Scientist: How does the starting design sit on its target, a RelE/ParE-family toxin from Euryarchaeota? It is a small helical protein of 93 residues, and these are the two chains.
Target sequence: MSYRVKVHRRVEKFLKTIPKKEKERIKVLILSLENPYEVPHVRVKGEKGVYRARVGKYRILYSVFEEEGLVLVLKVDKRERVYG
Starting design: QEEEEDEKIMSFDYMIKKAKSKKVKKLLKAFKKFNKSGSKKDMKKGIKLLKKLEKNEYARLMLSFLKKARSKDKVKHIFRTVGYPIQEDDIDQ

Backbone model:
């Protein structure tokens, strides 16, 4: 059974500020969160049910409510590159 | 590597600092207190304050989730993960 995906309006605002091609790639990933455990992700430490996924230089933070069948997309931001 | 940054922004202290309104700050402080104590008293205070924010769609969402919550751990999860979008909406006000 697939999940409903709800996107916070601040995420929608952020997506308007980035190039169309990158926005479309992020939108494709967001749609794939209808099956959130099939999306490559890492778990946020200390926060049960909160995950991060990546699309290029962007990071997507989202929470999964299994009993409610909902994914909330909380934040999208640009990852700063670090060599070390 | 930078999961620590996500841990920071999901913290109640961070959310309380970012919130603009007294109502949302008070709500988040109540959530923080319950998260530490686990007491029914603190949980009920948080829910009471949450009902005062019913105009916010995420507050209504949280209330609907709380009706079915059957454990303290579930309530803690709801308070934190739906508390974040409530705080983010408050910034936009």
């Amino acid at each position: 059974m697939s999940y409903r995906v709800k996107v916070h309006r601040r995420v929608e605002k952020f997506l308007k500020t980035i190039p169309k091609k990158e926005k479309e790639r992020i939108k494709v990933l967001i749609l794939s969160l209808e099956n959130p455990y099939e999306v490559p992700h890492v778990r946020v430490k200390g926060e049960k049910g909160v995950y991060r996924a990546r699309v290029g230089k962007y990071r997507i933070l989202y929470s999964v409510f299994e009993e409610e069948g909902l994914v909330l997309v909380l934040k999208v931001d640009k990852r700063e590159r670090v060599y070390g | 590597q930078e999961e620590e940054e996500d841990e920071k922004i999901m913290s109640f202290d961070y959310m309380i600092k970012k919130a603009k309104s007294k109502k949302v700050k008070k709500l988040l402080k109540a959530f923080k207190k319950f998260n530490k104590s686990g007491s029914k008293k603190d949980m009920k205070k948080g829910i009471k304050l949450l009902k005062k924010l019913e105009k916010n769609e995420y507050a209504r969402l949280m209330l609907s989730f709380l009706k079915k919550a059957r454990s303290k751990d579930k309530v803690k999860h709801i308070f934190r993960t739906v508390g974040y979008p409530i705080q983010e909406d408050d910034i936009d006000q």

Colleague: It lays three of its helices, 1, 5 and 6, against the toxin. Proteins of this family are the toxic halves of bacterial and archaeal toxin-antitoxin pairs. The poses here are predicted, and so are the judgments of binding, which come from scoring those modelled complexes; nothing has been measured.

In the model, helix 6 supplies most of the contacts. Its acidic Glu88, Asp89 and Asp92 face the target's basic Arg9, Arg10 and Lys13, while its Lys74 and Arg80 pair with the target's acidic Glu67, Glu68 and Glu47. Between those charges, the binder's Phe65 on helix 5 and Val82 on helix 6 meet the target's Phe65, and the binder's Tyr84 and Pro85 cover the target's Leu74. Helix 1 adds Asp6, paired with the target's Arg52, and Met10, near the target's Glu47 and Leu74. This design is the first reference.

Scientist: The first variant carries Q1R, in the loop at the start of the chain, and Y84N, on helix 6. How does it do?

Colleague: It ranks far worse, so the reference stays. Residue 1 has no lasting contact with the target before or after. At 84, Tyr packs on the target's Leu74, whereas Asn turns to a hydrogen bond with the target's Arg10. Asp92 of the binder also loses its salt bridges with the target's Arg10 and Lys13. A likely reason is that small, polar Asn cannot replace an aromatic ring against leucine, though the two replacements were tested together.

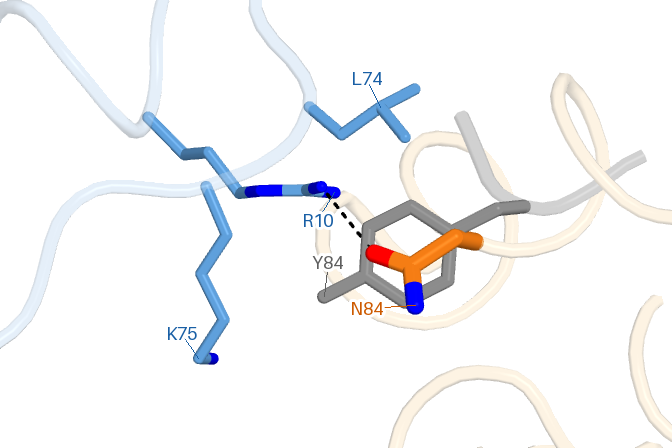
Close-up of Y84N, with the old side chain in gray, the new one in orange, and the target's Arg10, Leu74 and Lys75 in blue. These views use one predicted model apiece and draw its polar contacts as dashes; the text counts only contacts that most of the models share.

Scientist: What about I9Q on helix 1 together with R80E on helix 6?

Colleague: Computed binding goes down, and the reference is kept. Arg80 forms a salt bridge with the target's Glu47; Glu80 gives that up and pairs with the target's Lys48 instead. Ile9 only grazes the target's Leu61 and Lys75, while Gln9 hydrogen-bonds to Lys75. Both new residues therefore find partners, yet the total is poorer. Perhaps a negative charge at 80 suits the neighborhood of Glu47 badly, but the pair hides each edit's share.

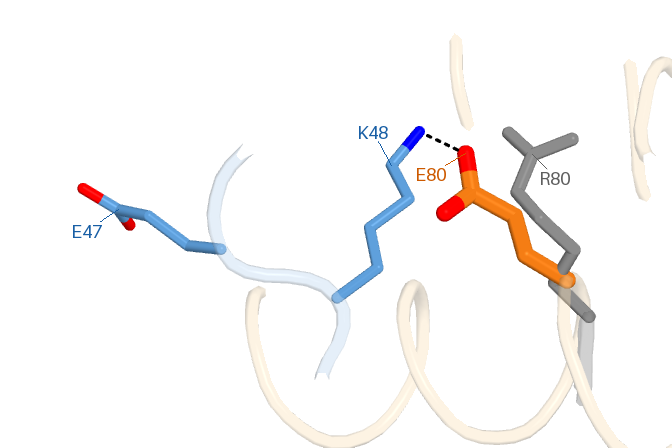
Close-up of R80E beside the target's Glu47 and Lys48.

Scientist: Next, E3N on helix 1 with E88P near the end of helix 6.

Colleague: Binding is predicted to stay about level, so nothing is carried forward. Glu3 lies loosely by the target's Lys45 and Arg52, and Asn3 makes a hydrogen bond to Arg52. Glu88 has a salt bridge with the target's Arg10; Pro88 loses it, though its backbone hydrogen-bonds to the same arginine. The likeliest reading is that gains and losses roughly cancel.

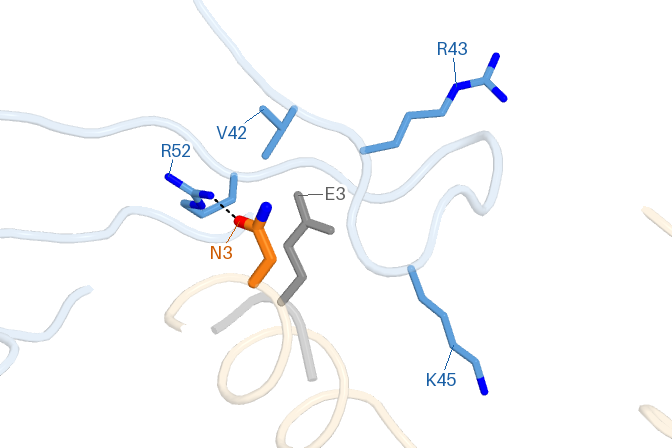
Close-up of E3N with the target's Val42, Arg43, Lys45 and Arg52.

Scientist: H77T, a single replacement in the middle of helix 6?

Colleague: No real change in the ranking, and the reference stands. The side chain of His77 hydrogen-bonds to the backbone of the target's Lys48 and packs against the target's Gly49 and Phe65. Thr77 keeps none of this. Elsewhere, the binder's Tyr58 gains a hydrogen bond to the backbone of the target's Arg9, and Pro85 reaches the target's Leu72, which may offset the loss. The prediction does not seem to hinge on His77 alone.

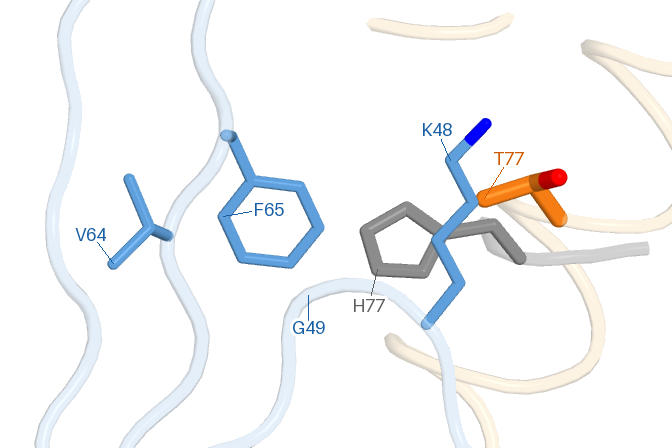
Close-up of H77T with the target's Lys48, Gly49, Val64 and Phe65.

Scientist: And E7K by itself, on helix 1?

Colleague: This one ranks level with the reference, which is retained. Glu7 makes only loose contact with the target's Val44 and Lys45, and Lys7 does no more than brush Lys45. Two positive side chains have no attraction to offer each other, but there was little contact here to lose.

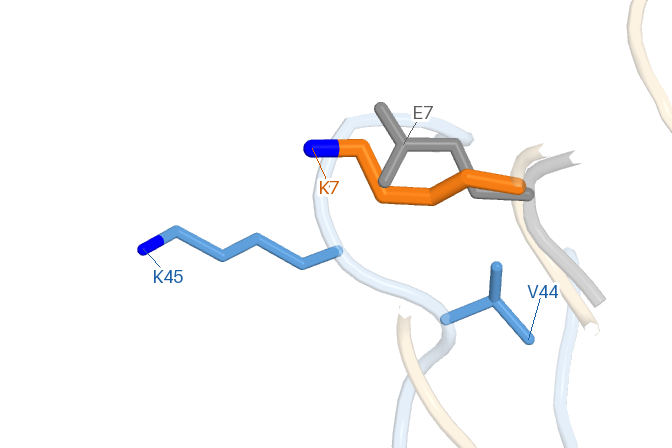
Close-up of E7K with the target's Val44 and Lys45.

Scientist: Then E88D on helix 6, paired with Q93M at the tail of the chain.

Colleague: The modelled interaction is essentially unchanged, and the reference remains. Asp88 keeps both the packing and the salt bridge that Glu88 has with the target's Arg10, as expected when the negative charge is preserved. Residue 93 has no settled contact in either form. Farther along, Pro85 loses its backbone hydrogen bond to the target's His8, while the side chain of His77 picks up one to the target's Ser63.

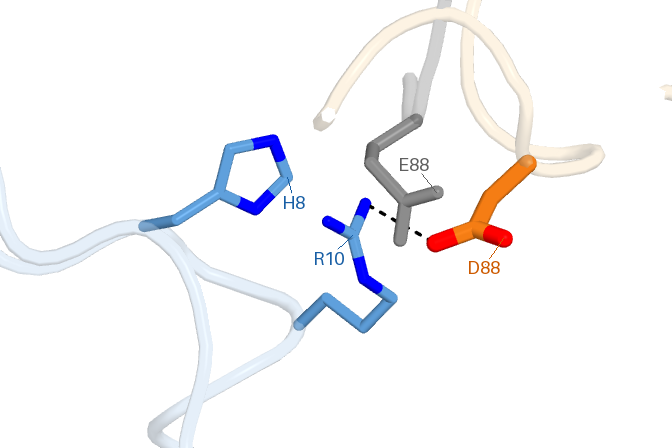
Close-up of E88D with the target's His8 and Arg10.

Scientist: What does E57G do, alone on helix 5?

Colleague: It is predicted to impair binding severely, so it is not adopted. Glu57 holds a salt bridge with the target's Lys6. With Gly57, the model gives no placement reliable enough to read contacts from. Glycine has neither the charge nor a side chain to carry it, which probably matters, though a missing salt bridge alone may not explain so large a fall.

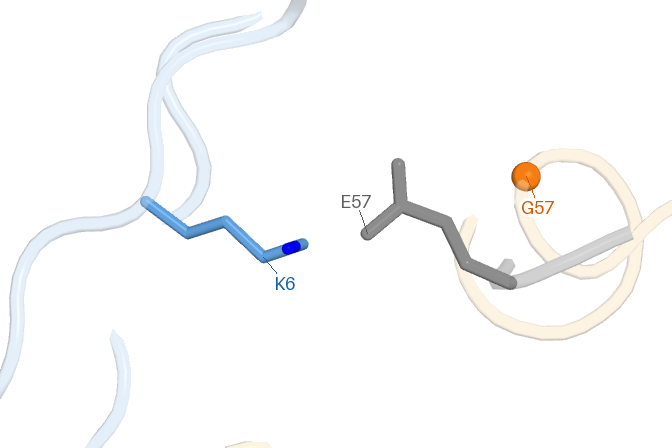
Close-up of E57G, the variant laid onto the earlier design's pose, with the target's Lys6.

Scientist: Does E57V fare differently, now with I91P on helix 6?

Colleague: The variant ranks worse, and the reference is unchanged. Val57 has no charge to offer the target's Lys6 and makes no stable contact. Ile91 sits lightly by the target's Arg10, and Pro91 loses even that. Asp92 also drops its salt bridge with the target's Arg9. Losing the acid at 57 is a plausible cause, but I91P may share the blame.

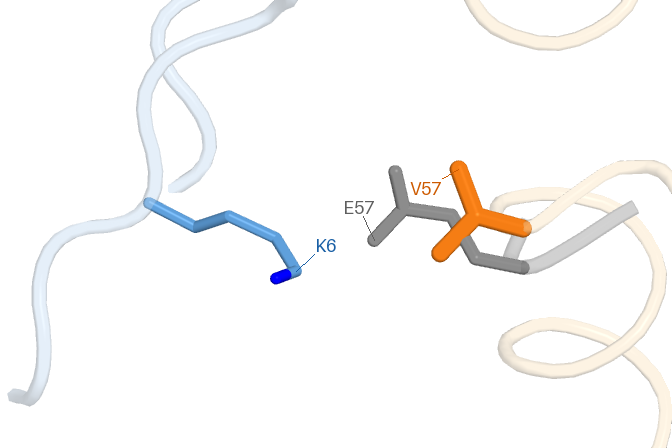
Close-up of E57V with the target's Lys6.

Scientist: Now E7Q on helix 1 together with Y84F on helix 6.

Colleague: The modelled interaction gets stronger, and this variant becomes the reference. Where Glu7 was loosely placed, the side chain of Gln7 hydrogen-bonds to the backbone of the target's Lys45 and packs on that residue. Phe84 keeps Tyr84's packing on the target's Leu74 and adds Lys75. The aromatic ring seems to be what suits this spot, with no clear need for the hydroxyl. How the gain divides between the two replacements is unknown.

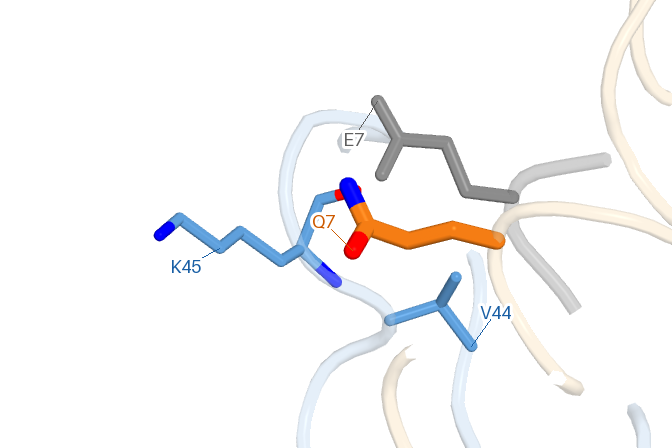
Close-up of E7Q with the target's Val44 and Lys45.

Scientist: T81E, alone on helix 6, against that new reference?

Colleague: Computed binding holds steady, so Thr81 stays. Thr81 hydrogen-bonds to the target's Ser63 and packs on Ser63 and Phe65. Glu81 keeps the hydrogen bond and the contact with Phe65, and reaches the target's Val50, but its negative charge comes close to the target's Glu47. That repulsion may cancel what the longer side chain gains.

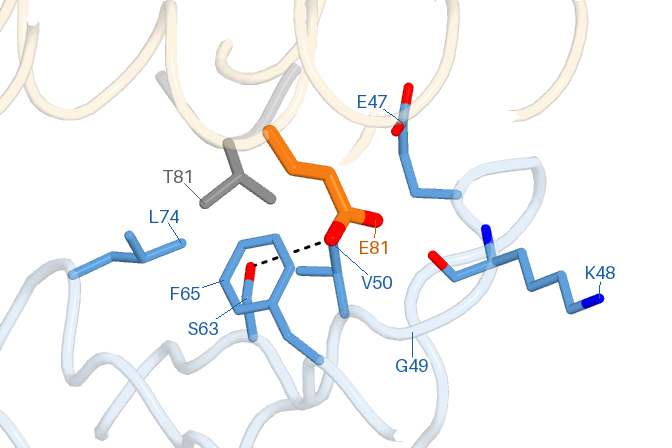
Close-up of T81E with the target's Glu47, Lys48, Gly49, Val50, Ser63, Phe65 and Leu74.

Scientist: What happens with F65A on helix 5 and K74H on helix 6?

Colleague: Binding is predicted to weaken, and neither replacement is kept. The binder's Phe65 packs on the target's Phe65, Glu68 and Leu70; Ala65 touches only Glu68. Lys74 has salt bridges with the target's Glu67 and Glu68, while His74 packs on the first and hydrogen-bonds to the second. Alanine is probably too small to cover the nonpolar patch, though the weaker charge pairing at 74 could also contribute.

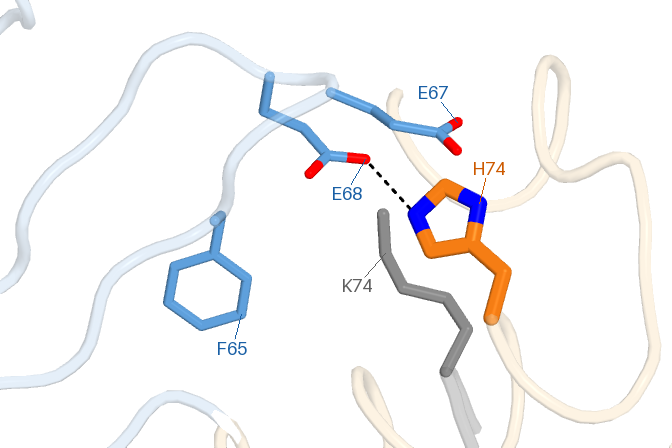
Close-up of K74H with the target's Phe65, Glu67 and Glu68.

Scientist: Three at once: E57D on helix 5, with F84W and D92R on helix 6.

Colleague: This variant ranks better and is the new reference. Trp84 packs on the target's Arg10 and Lys75, giving up Phe84's contact with Leu74. Asp57 makes no lasting contact, and Arg92 abandons the salt bridges Asp92 had with the target's Arg9 and Arg10. A large aromatic surface beside basic side chains is a reasonable explanation for a gain, but the contacts do not show what the other two contribute.

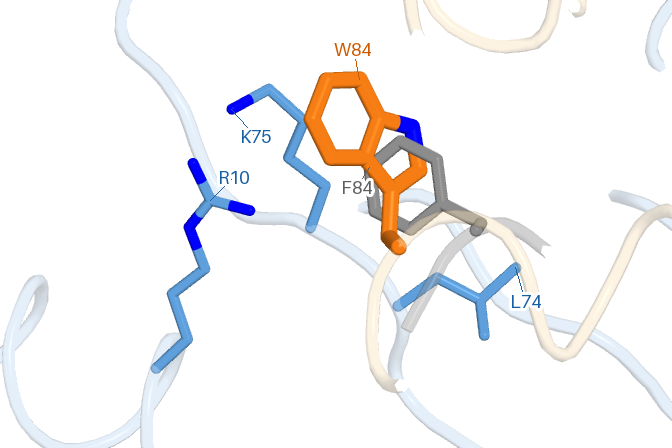
Close-up of F84W with the target's Arg10, Leu74 and Lys75.

Scientist: F65Q on helix 5, with E88N on helix 6?

Colleague: It ranks far worse, and the reference stays put. In the reference, the binder's Phe65 packs on the target's Phe65, Glu68 and Leu70, and Glu88 lies against the target's Arg9 and Arg10. Neither Gln65 nor Asn88 has a placement that can be trusted, so the new contacts are unknown. A polar amide is a poor match for the target's Phe65 and Leu70, which may explain part of the drop; E88N also removes a negative charge.

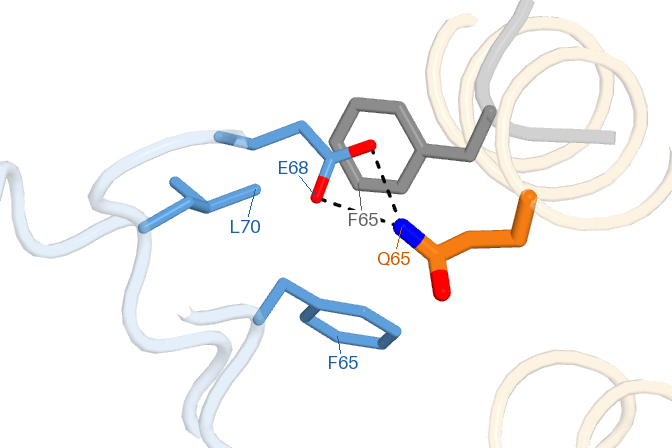
Close-up of F65Q with the target's Phe65, Glu68 and Leu70.

Scientist: Two on helix 1: D6E and M10F.

Colleague: Predicted binding falls sharply, so both are dropped. Oddly, Phe10 touches more of the target than Met10 did, adding Val44 and Glu47 to Val50, Leu61 and Leu74. Glu6 keeps the salt bridge with the target's Arg52 but loses the one with Arg59, and the binder's Glu2 loses its salt bridge with the target's Arg79. Those lost charge pairs may count, but the contacts do not really account for a fall this large.

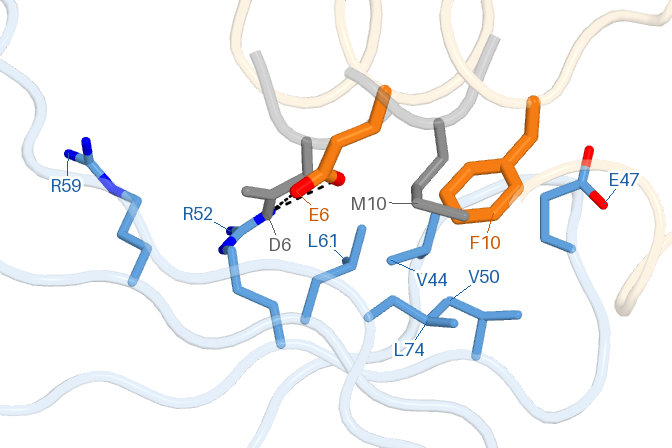
Close-up of M10F and D6E with the target's Val44, Glu47, Val50, Arg52, Arg59, Leu61 and Leu74.

Scientist: And Y58D on helix 5 with I78L on helix 6?

Colleague: The pair is predicted to impair binding badly, leaving the reference as it was. Tyr58 packs on the target's His8 and Leu72, and its side chain hydrogen-bonds to the backbone of His8. Ile78 packs on the target's Phe65. Neither new residue can be placed with confidence. Asp58 has no aromatic ring to cover His8 and Leu72, a likely handicap, though I78L is not ruled out.

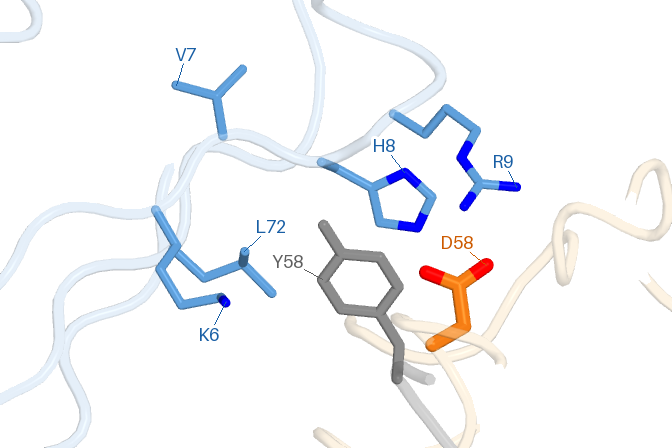
Close-up of Y58D with the target's Lys6, Val7, His8, Arg9 and Leu72.

Scientist: P85L, alone on helix 6?

Colleague: Computed binding goes up, and Leu85 enters the reference. Like Pro85, it packs on the target's His8 and Leu74, and its backbone now hydrogen-bonds to His8. Nearby, Asp57 forms a salt bridge with the target's Arg9, and the side chain of Tyr58 hydrogen-bonds to that arginine's backbone. Leucine probably works because it stays nonpolar against Leu74 while the surrounding contacts improve. As a single replacement, it can take the credit.

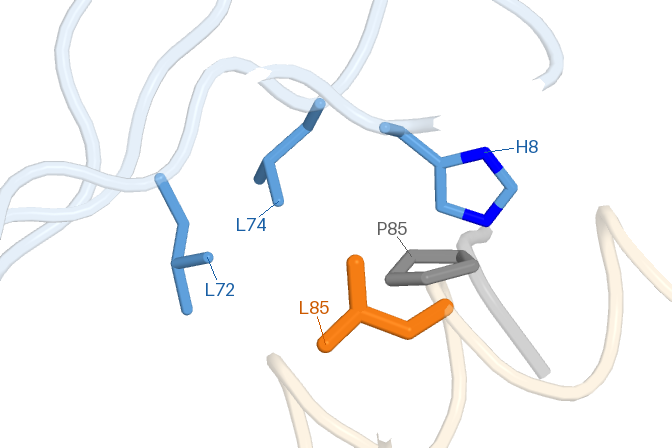
Close-up of P85L with the target's His8, Leu72 and Leu74.

Scientist: Next, R80K and R92D, both on helix 6. The second restores the starting residue.

Colleague: The variant ranks better again and becomes the reference. Lys80 keeps Arg80's packing and salt bridge with the target's Glu47. Arg92 had only a backbone hydrogen bond to the target's Arg10; Asp92 packs on Arg10 and forms salt bridges with it and Lys13. Glu88 regains its salt bridge with Arg10 too. Opposite charges meeting at 92 is the simplest explanation, although R80K came along with it.

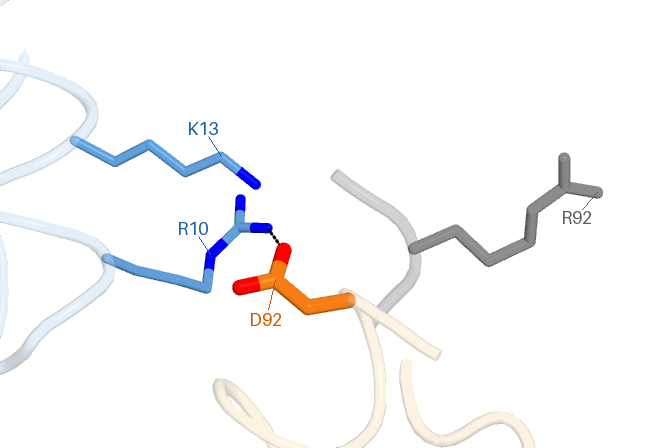
Close-up of R92D with the target's Arg10 and Lys13.

Scientist: Y58F on helix 5, with I91E on helix 6?

Colleague: It ranks worse, so the reference holds. Phe58 still packs on the target's His8 but loses the contact with Arg9, including the hydrogen bond to its backbone. Ile91 packs on the target's Arg10, while Glu91 finds no stable contact. Asp57 also loses its salt bridge with Arg9. The missing hydroxyl at 58 is a plausible cause, but I91E could weigh in as well.

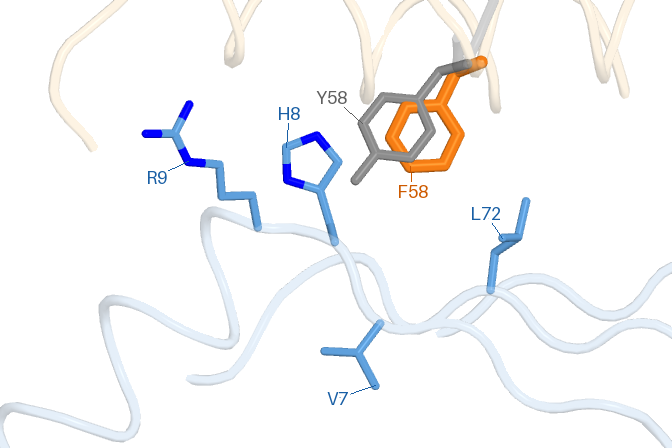
Close-up of Y58F with the target's Val7, His8, Arg9 and Leu72.

Scientist: Which design is the best overall, then?

Colleague: The variant that brought in R80K and R92D. It is predicted to bind far better than the starting design, from which it differs by E7Q, E57D, R80K, Y84W and P85L.
Final design: QEEEEDQKIMSFDYMIKKAKSKKVKKLLKAFKKFNKSGSKKDMKKGIKLLKKLEKNDYARLMLSFLKKARSKDKVKHIFKTVGWLIQEDDIDQ

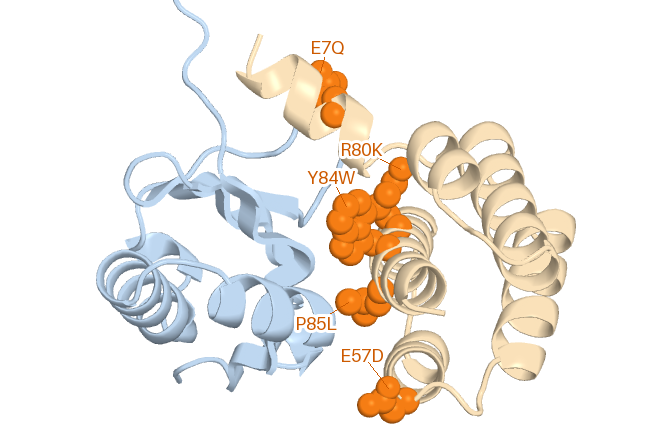
The whole final complex, with the target in pale blue, the binder in pale orange, and the side chains that differ from the start as orange spheres.

Scientist: What does this target want from a binder?

Colleague: The predictions favor matching its charges around a nonpolar center. For that center, they favor a large aromatic at 65 against the target's Phe65 and Leu70; Ala and Gln both sit in variants that rank lower. At 84 they favor an aromatic near Leu74 and Lys75: Phe and Trp appear in improved variants, Asn in a much poorer one. Leu at 85 is the clearest gain, because it was tested alone. Tyr at 58 offers both a ring and a hydrogen bond, and variants with Asp or Phe there rank lower.

Around the rim, acids suit the basic patch of Arg9, Arg10 and Lys13. Keep one at 57, where Gly alone is very costly. Asp at 92 looks favorable but is less certain, since Arg92 also came in with an improved group. At 88, Asp serves about as well as Glu. A positive residue at 80 fits the target's Glu47, and Lys74 fits Glu67 and Glu68. On helix 1, Gln7 can hold Lys45's backbone, and Asp6 and Met10 are best left together.

Positions 77 and 81 look tolerant, since H77T and T81E each leave the ranking level. The things to avoid are small or polar residues at 65 and 84, loss of the acid at 57, and a negative charge at 80. Where replacements were tested together, these remain leanings, and whether any of these designs truly binds is still unknown.